The site on this target, a bacterial large polyvalent protein-associated domain-containing protein, posed a problem of mixed chemistry. Its helices and adjoining loops set aromatic and other nonpolar side chains among charged and polar ones, so a binder had to cover greasy surface without stranding groups that need water or a hydrogen-bond partner. A series of nanobody (VHH) variants was ranked against it. All structures were predicted, and binding outcomes were computed from their interfaces rather than measured.

Target sequence: MGIEEILQRDSKYKYMLLGRMQSDCEYYLGFGNRNQSRLWAGNEEKQIEYMKQLYNSFDEDEKPQWLSMSQILDYARQMIPSAE

Starting nanobody: QLQLQESGPGLVKPSETLSLTCTVSGGSVSDLNYYWGWIRQPPGKGLEWIGHIIYFRFTYYNPSLENRVTISVDTSKNQFSLKLSSVTAADTAVYYCARLPLGIPFSSWTENAYRGQGTLVTVSS

Predicted structure:
């Protein structure tokens, strides 16, 4: 299922997927020893890109209270080697 | 007020399966804002994260236990459970069921999770 189809799903589905993807990042950075096979999106770059799109698909008053864009960017910094 | 209560046998024979249930009151295992999980403390040692479940089906387990652990949810009884197969004396511990809010890092299970009273499980012949 591609990201465009995911973004058209109901809010409950999108919250659950976003929460699962956050859990995948937490596992990856901890006990998962950076194993990309447990990432729902299959690799680090897609994982972060899809999480951003899911997060931004909610109106401001509907964004989940348990995740912020700052946290998503923090996952990106830790998961994706970059100059920054 | 949230309460988590562990139940199950306190004595398990080596090679058998340790099976525990956590009964939740004052809250719901169907609450999608929480992880539901298990931690344990072997005698004289620190707390060890066993694993957890979210959204009734997505599980994450400590790799040292992964092939022996099953965590599941029974929403009709407002319970979640632990099965740990092929136990040895090393699995003797106080077992706690616990709840962690989403957004709290997994490394914080032993520090920040709301946990029950705990139940001692002894693995012995």
């Amino acid at each position: 299922m591609g990201i465009e189809e995911i973004l058209q799903r109901d809010s409950k589905y999108k919250y659950m997927l976003l929460g699962r993807m956050q859990s995948d990042c937490e596992y990856y950075l901890g006990f998962g020893n950076r194993n990309q096979s447990r990432l729902w999106a299959g690799n680090e770059e897609k994982q972060i890109e899809y999480m951003k799109q899911l997060y931004n698909s909610f109106d401001e008053d509907e964004k989940p209270q348990w995740l912020s864009m700052s946290q998503i960017l923090d996952y990106a910094r830790q998961m994706i080697p970059s100059a920054e | 007020q949230l309460q988590l209560q562990e139940s199950g046998p306190g004595l398990v024979k080596p090679s058998e399966t340790l099976s525990l249930t956590c009964t939740v009151s004052g809250g719901s295992v169907s609450d999608l804002n929480y992880y539901w999980g298990w931690i344990r403390q072997p005698p004289g040692k620190g707390l060890e994260w066993i694993g957890h479940i979210i959204y009734f089906r997505f599980t994450y387990y400590n790799p040292s236990l992964e092939n022996r652990v099953t965590i599941s949810v029974d929403t009709s009884k407002n319970q979640f459970s632990l099965k740990l197969s092929s136990v040895t004396a090393a699995d003797t511990a106080v077992y706690y069921c616990a709840r962690l809010p989403l957004g709290i890092p997994f490394s914080s299970w032993t520090e920040n999770a709301y946990r029950g009273q705990g139940t001692l499980v002894t693995v012995s012949s």

Residues were numbered sequentially along each chain, not by an antibody convention. Each mutant was made from the running best, initially the starting nanobody.

## Mutant 1: Y55V

The binder with Y55V, in CDR2, was predicted to underperform the running best. Y55 had lain against target M16, G19 and R20 and hydrogen-bonded to the backbone of target Y15, whereas the valine mutant could not be placed reliably. A short, β-branched side chain probably could not reach across this stretch of helix.

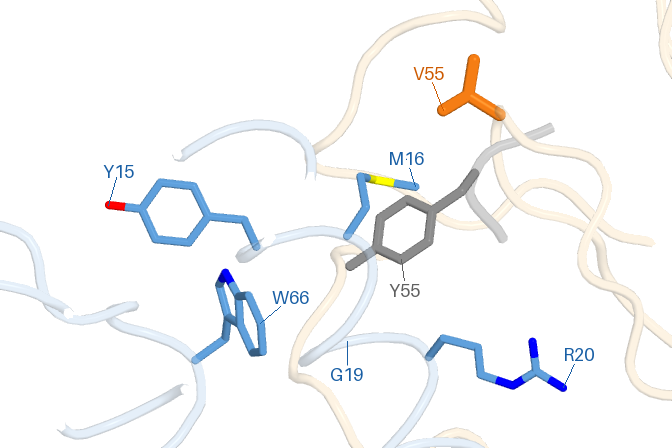
The Y55V substitution beside target Y15, M16, G19, R20 and W66, with the old side chain gray, the new one orange and target residues blue. Only one of the repeated predictions is pictured each time, with dashes for its possible hydrogen bonds; a bond that most other predictions lack is treated as absent in the text.

## Mutant 2: R57G

With R57G, also in CDR2, predicted binding weakened. R57 had made no persistent contact with the target, yet the mutant's binding mode was uncertain. The contacts did not explain this, although glycine may have made the loop too flexible.

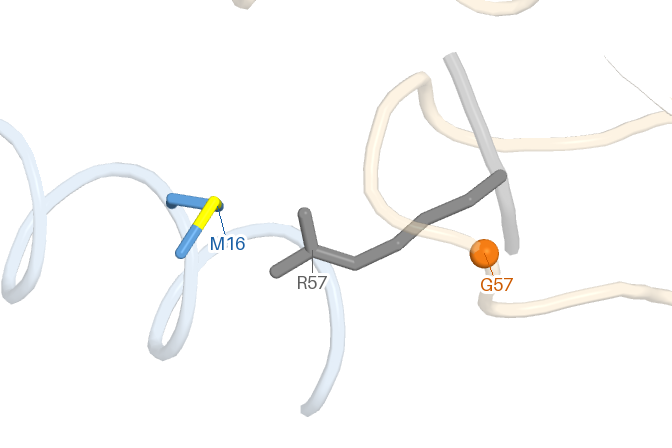
The R57G substitution near target M16.

## Mutant 3: T59I

Modelling indicated that T59I weakened the interface. This CDR2 threonine had hydrogen-bonded to target R38 through its backbone, and no dependable complex emerged with isoleucine. Since isoleucine retains the same backbone groups, the effect may have been indirect, through local conformation.

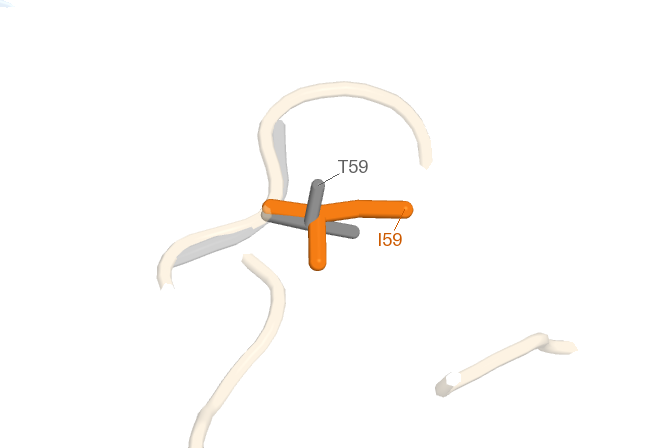
The T59I substitution, with no target residue near enough to be drawn.

## Mutant 4: Y55M

After Y55M, the binder was expected to bind more tightly, and this mutant became the running best. M55 gave up the tyrosine's hydrogen bond and its contacts with target G19 and R20, settling against target Y15 and M16. In CDR1, binder L32 gained packing with target Y15, while binder N33 gained a hydrogen bond to that residue and packing with target W66. A flexible, unbranched side chain may have fitted the nonpolar patch while letting CDR1 approach.

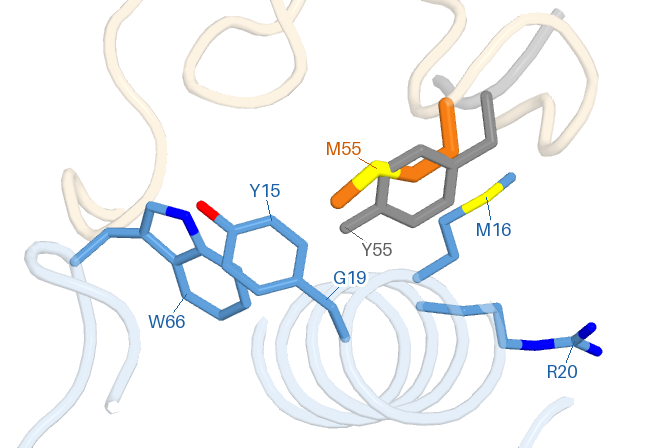
The Y55M substitution among target Y15, M16, G19, R20 and W66.

## Mutant 5: F58D

The model suggested that F58D left affinity far lower than before. The CDR2 phenylalanine had rested against target R20, and the aspartate mutant had no well-defined placement. Although aspartate could in principle pair with arginine, opposite charge apparently did not replace the broad face of the ring.

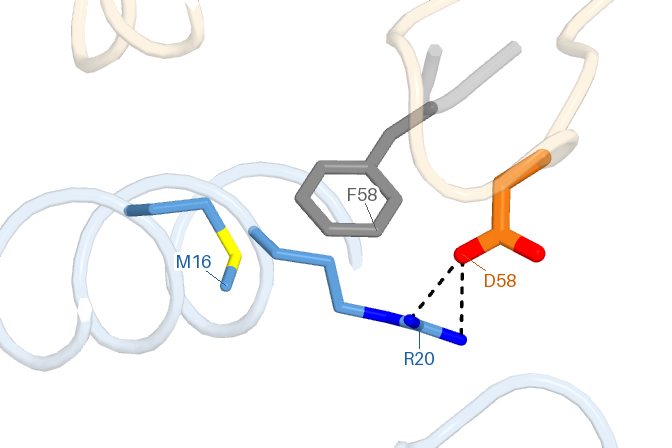
The F58D substitution beside target M16 and R20.

## Mutant 6: F58I

The binder with F58I fell far short of the running best in predicted binding. Isoleucine kept the position nonpolar, but no convincing complex was obtained. Taken with F58D, this suggested that the contact with target R20 depended on a flat aromatic surface, a common partner for arginine.

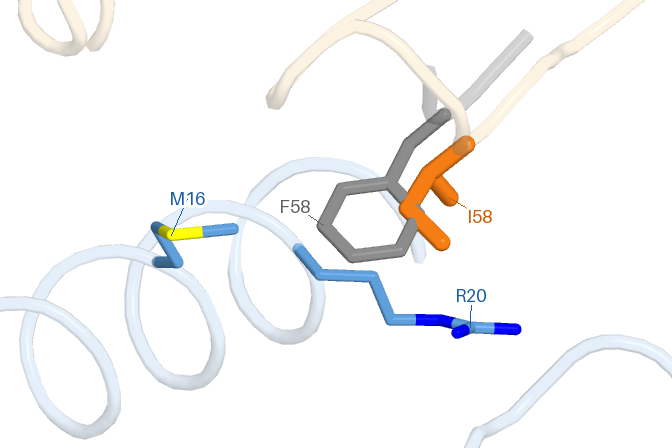
The F58I substitution beside target M16 and R20.

## Mutant 7: F106V

With F106V, in CDR3, computed binding weakened. F106 had covered target S23, E26 and Y27, of which valine reached only E26. Binder W49 and the backbone of binder Y61 picked up contacts with target Y27, but binder L32, N33 and M55 all lost theirs with target Y15. Removing the ring seemed to shift the binder at the expense of that patch.

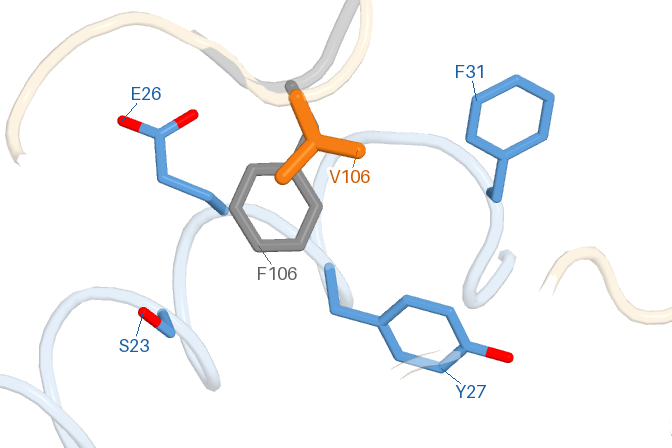
The F106V substitution with target S23, E26, Y27 and F31.

## Mutant 8: L102W

Modelling indicated that L102W greatly weakened the interface. The CDR3 leucine had leaned on target W66, and with tryptophan the binder's position became unresolved. The rigid indole was probably too bulky for the space between that residue and the neighbouring target helix.

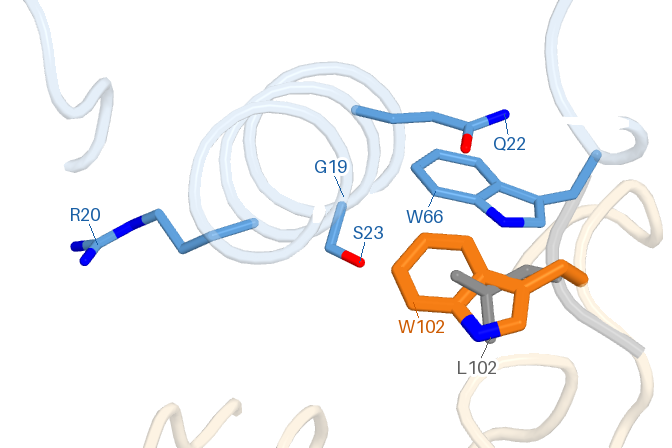
The L102W substitution with target G19, R20, Q22, S23 and W66.

## Mutant 9: Y61H

After Y61H, in CDR2, the binder was expected to bind more loosely. Y61 had only grazed target Y27, whereas H61 hydrogen-bonded to it through its own backbone. However, binder L32 and N33 lost their contacts with target Y15, and N33 its packing with target W66. These CDR1 losses may have outweighed the new bond.

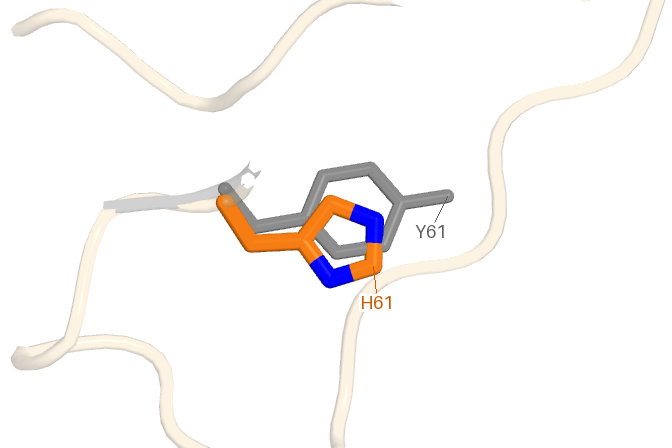
The Y61H substitution, with no target residue within drawing range.

## Mutant 10: Y60W

The model suggested that Y60W left affinity much lower. In CDR2, Y60 had hydrogen-bonded to target D24 and the backbone of target R20 while nestling against target S23, Y27 and R38. The mutant yielded no trustworthy bound arrangement. Tryptophan is larger and lacks the hydroxyl, so it probably reproduced neither the fit nor the polar bonds.

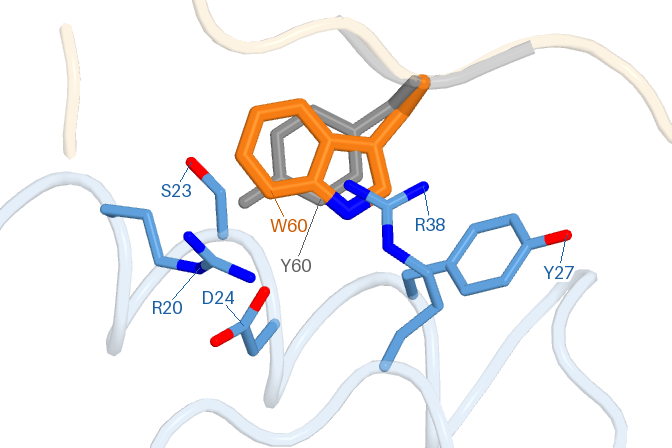
The Y60W substitution among target R20, S23, D24, Y27 and R38.

## Mutant 11: N33I

With N33I, predicted binding weakened sharply. This CDR1 asparagine had hydrogen-bonded to target Y15 and W66 and also lain against the latter, whereas the mutant could not be positioned with confidence. A branched hydrocarbon presumably suited this spot less than a small amide able to bond with the polar groups on those rings.

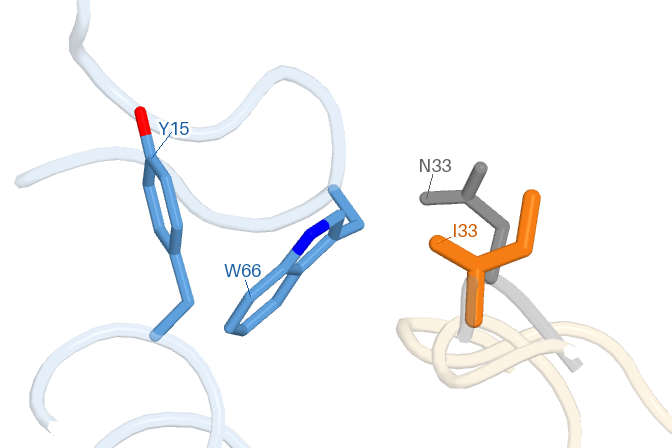
The N33I substitution beside target Y15 and W66.

## Mutant 12: L102M

Modelling indicated that L102M strengthened the interface, and it was carried forward with Y55M. Methionine preserved the leucine's contact with target W66 and also reached target G19, although binder Y35 lost its hydrogen bond to target S23. Glycine leaves a shallow hollow on a helix, which a slender, flexible side chain may have filled better.

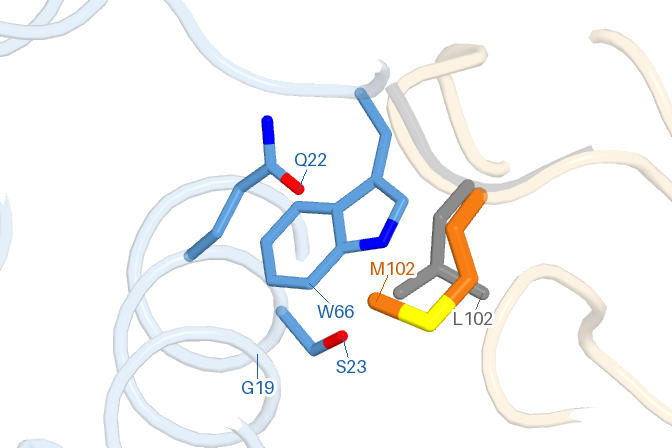
The L102M substitution with target G19, Q22, S23 and W66.

## Mutant 13: I104L

After I104L, in CDR3, the binder was expected to bind far more tightly, and the substitution joined the running best. I104 had made no lasting target contact, and L104 merely brushed target E26. Binder N33 meanwhile exchanged its hydrogen bonds with target Y15 and W66 for bonding to target Q65. These contacts did not account for so large a gain, which might have reflected a change in the loop's preferred shape.

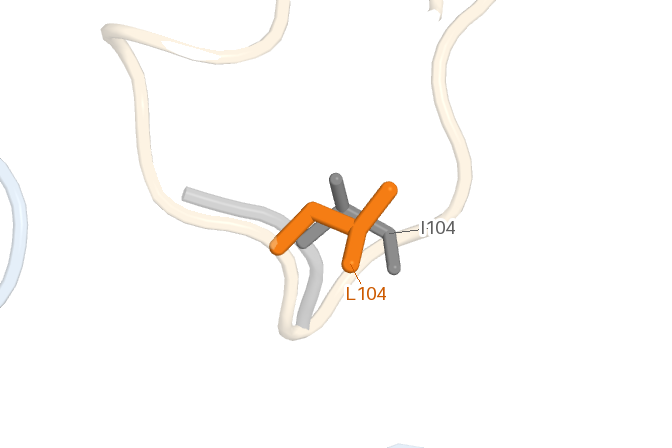
The I104L substitution, with no target residue close enough to appear.

## Mutant 14: Y60E

The model suggested that Y60E left affinity far lower than before. Glutamate still touched target S23 and Y27 and hydrogen-bonded to S23, but it lost the tyrosine's hydrogen bonds and brought a negative charge close to target D24. Binder I54, R57 and F58 gained contacts, while binder N33, M55 and T59 lost theirs with target Q65, Y15 and R38, respectively. Charge repulsion and loss of the ring probably both contributed.

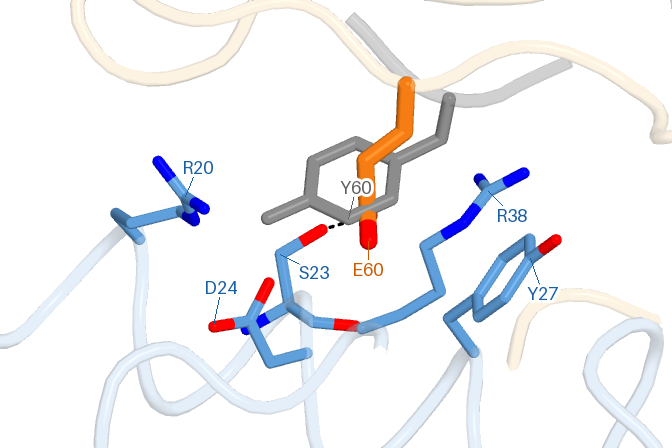
The Y60E substitution among target R20, S23, D24, Y27 and R38.

## Mutant 15: M55I

The binder with M55I was predicted to underperform the running best by a wide margin. M55 had by then spanned target Y15, M16 and W66, but isoleucine retained only M16. Binder N33 also lost its contacts with target Q65 and W66, though binder I54 gained packing with target R20. As with valine, branching near the backbone and shorter reach appeared to suit this position poorly.

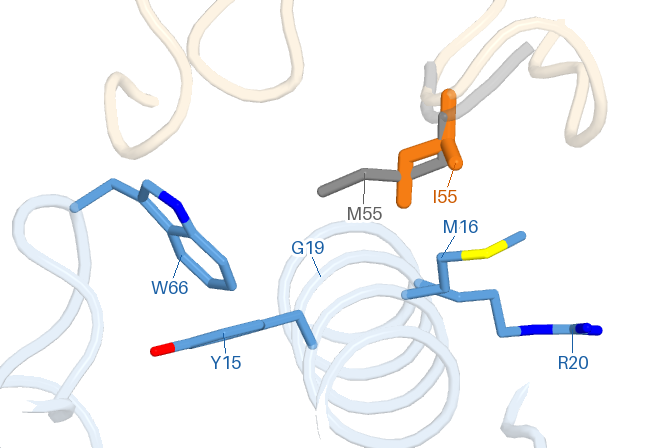
The M55I substitution among target Y15, M16, G19, R20 and W66.

## Mutant 16: Y35Q

With Y35Q, in CDR1, predicted binding improved, and the mutant became the running best. Y35 had only skimmed target Q22, S23 and E26, and glutamine kept just a marginal contact with S23. Packing was lost between binder N33 and target W66, and between binder F106 and target S23. The contacts offered no clear reason for the improvement, though a smaller polar residue may have been easier to accommodate.

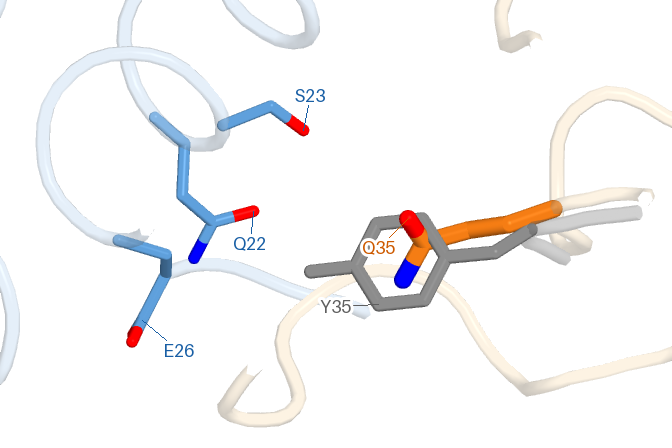
The Y35Q substitution near target Q22, S23 and E26.

## Mutant 17: M102T

Modelling indicated that M102T weakened the interface. Threonine remained against target W66 but no longer reached target G19. Binder L32 and M55 both lost contact with target Y15, and L32 met target M16 instead. The result supported the inference that methionine's length was useful here.

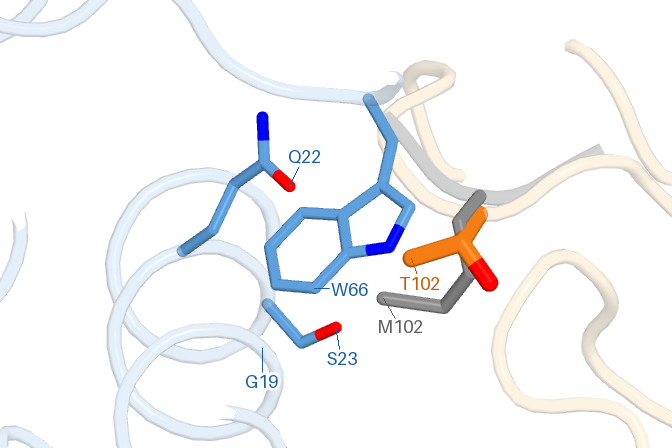
The M102T substitution with target G19, Q22, S23 and W66.

## Mutant 18: Y61D

After Y61D, the binder was expected to bind about as before, and the substitution was not retained. Aspartate, like tyrosine, made only glancing contact with target Y27, while framework P63 of the binder gained packing there. The ring at this peripheral position therefore seemed dispensable, although the histidine mutant had indicated that not every replacement was neutral.

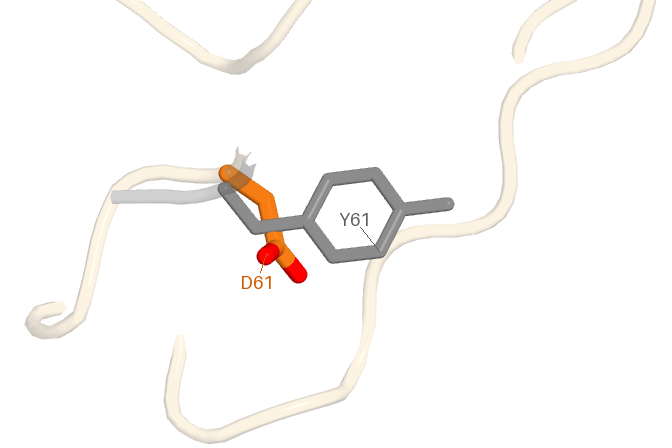
The Y61D substitution, with no target residue near enough to be shown.

## Mutant 19: Y60E

The model suggested that Y60E, now in a binder carrying Y35Q, again left affinity far lower. This time glutamate formed a salt bridge with target R38 and stayed against target Y27, but it still lay near the like charge of target D24 and lacked the tyrosine's hydrogen bonds. Binder R57 gained contact with target M16, whereas binder L32 and M55 parted from target Y15, and binder T59 lost its backbone bond to target R38. The salt bridge apparently could not offset these costs.

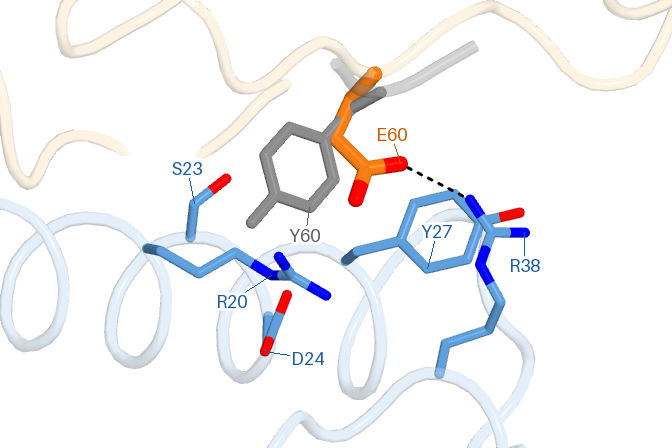
The Y60E substitution with target R20, S23, D24, Y27 and R38.

## The best design and the target's preferences

The highest-ranked design combined Y35Q, Y55M, L102M and I104L. It was predicted to bind far better than the starting nanobody, and its interface was modelled with confidence.

Final sequence: QLQLQESGPGLVKPSETLSLTCTVSGGSVSDLNYQWGWIRQPPGKGLEWIGHIIMFRFTYYNPSLENRVTISVDTSKNQFSLKLSSVTAADTAVYYCARLPMGLPFSSWTENAYRGQGTLVTVSS

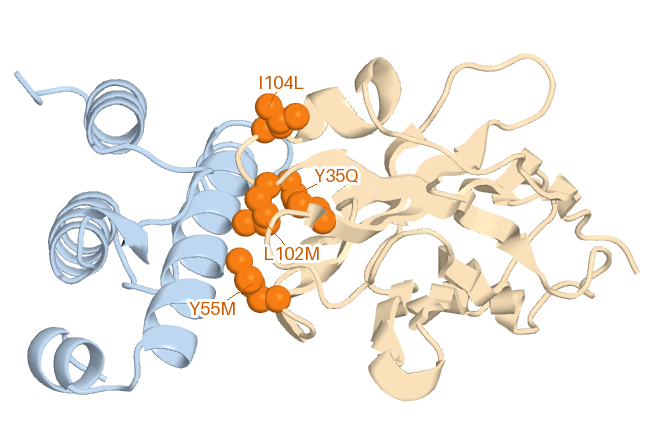
The whole final complex, with the target pale blue, the binder pale orange and side chains that differ from the start as orange spheres.

The predictions favored an interface carried by aromatic binder residues. Y60 combined ring packing against target S23, D24, Y27 and R38 with hydrogen bonds to target D24 and the R20 backbone. F58 lay against target R20, and F106 covered target E26, Y27 and F31. Around them, binder L32, I54 and F56 met target Y15, R20 and M16, respectively, the backbone of binder T59 bonded to target R38, and framework W49 and P63 touched target F31.

Near target W66, the predictions favored long, unbranched, nonpolar side chains, with binder M55 extending to target Y15 and M16 and binder M102 to target G19. They also preferred leucine at binder position 104 and glutamine at 35, for reasons that direct contacts left unclear.

In the binder, they disfavored β-branching at 55, a bulky ring or a short side chain at 102, loss of the ring at 58 or 106, and either a larger ring or a negative charge at 60, beside target D24. Isoleucine at 33 or 59, glycine at 57 and histidine at 61 also lowered predicted binding, so even side chains with little target contact could not be assumed free to change.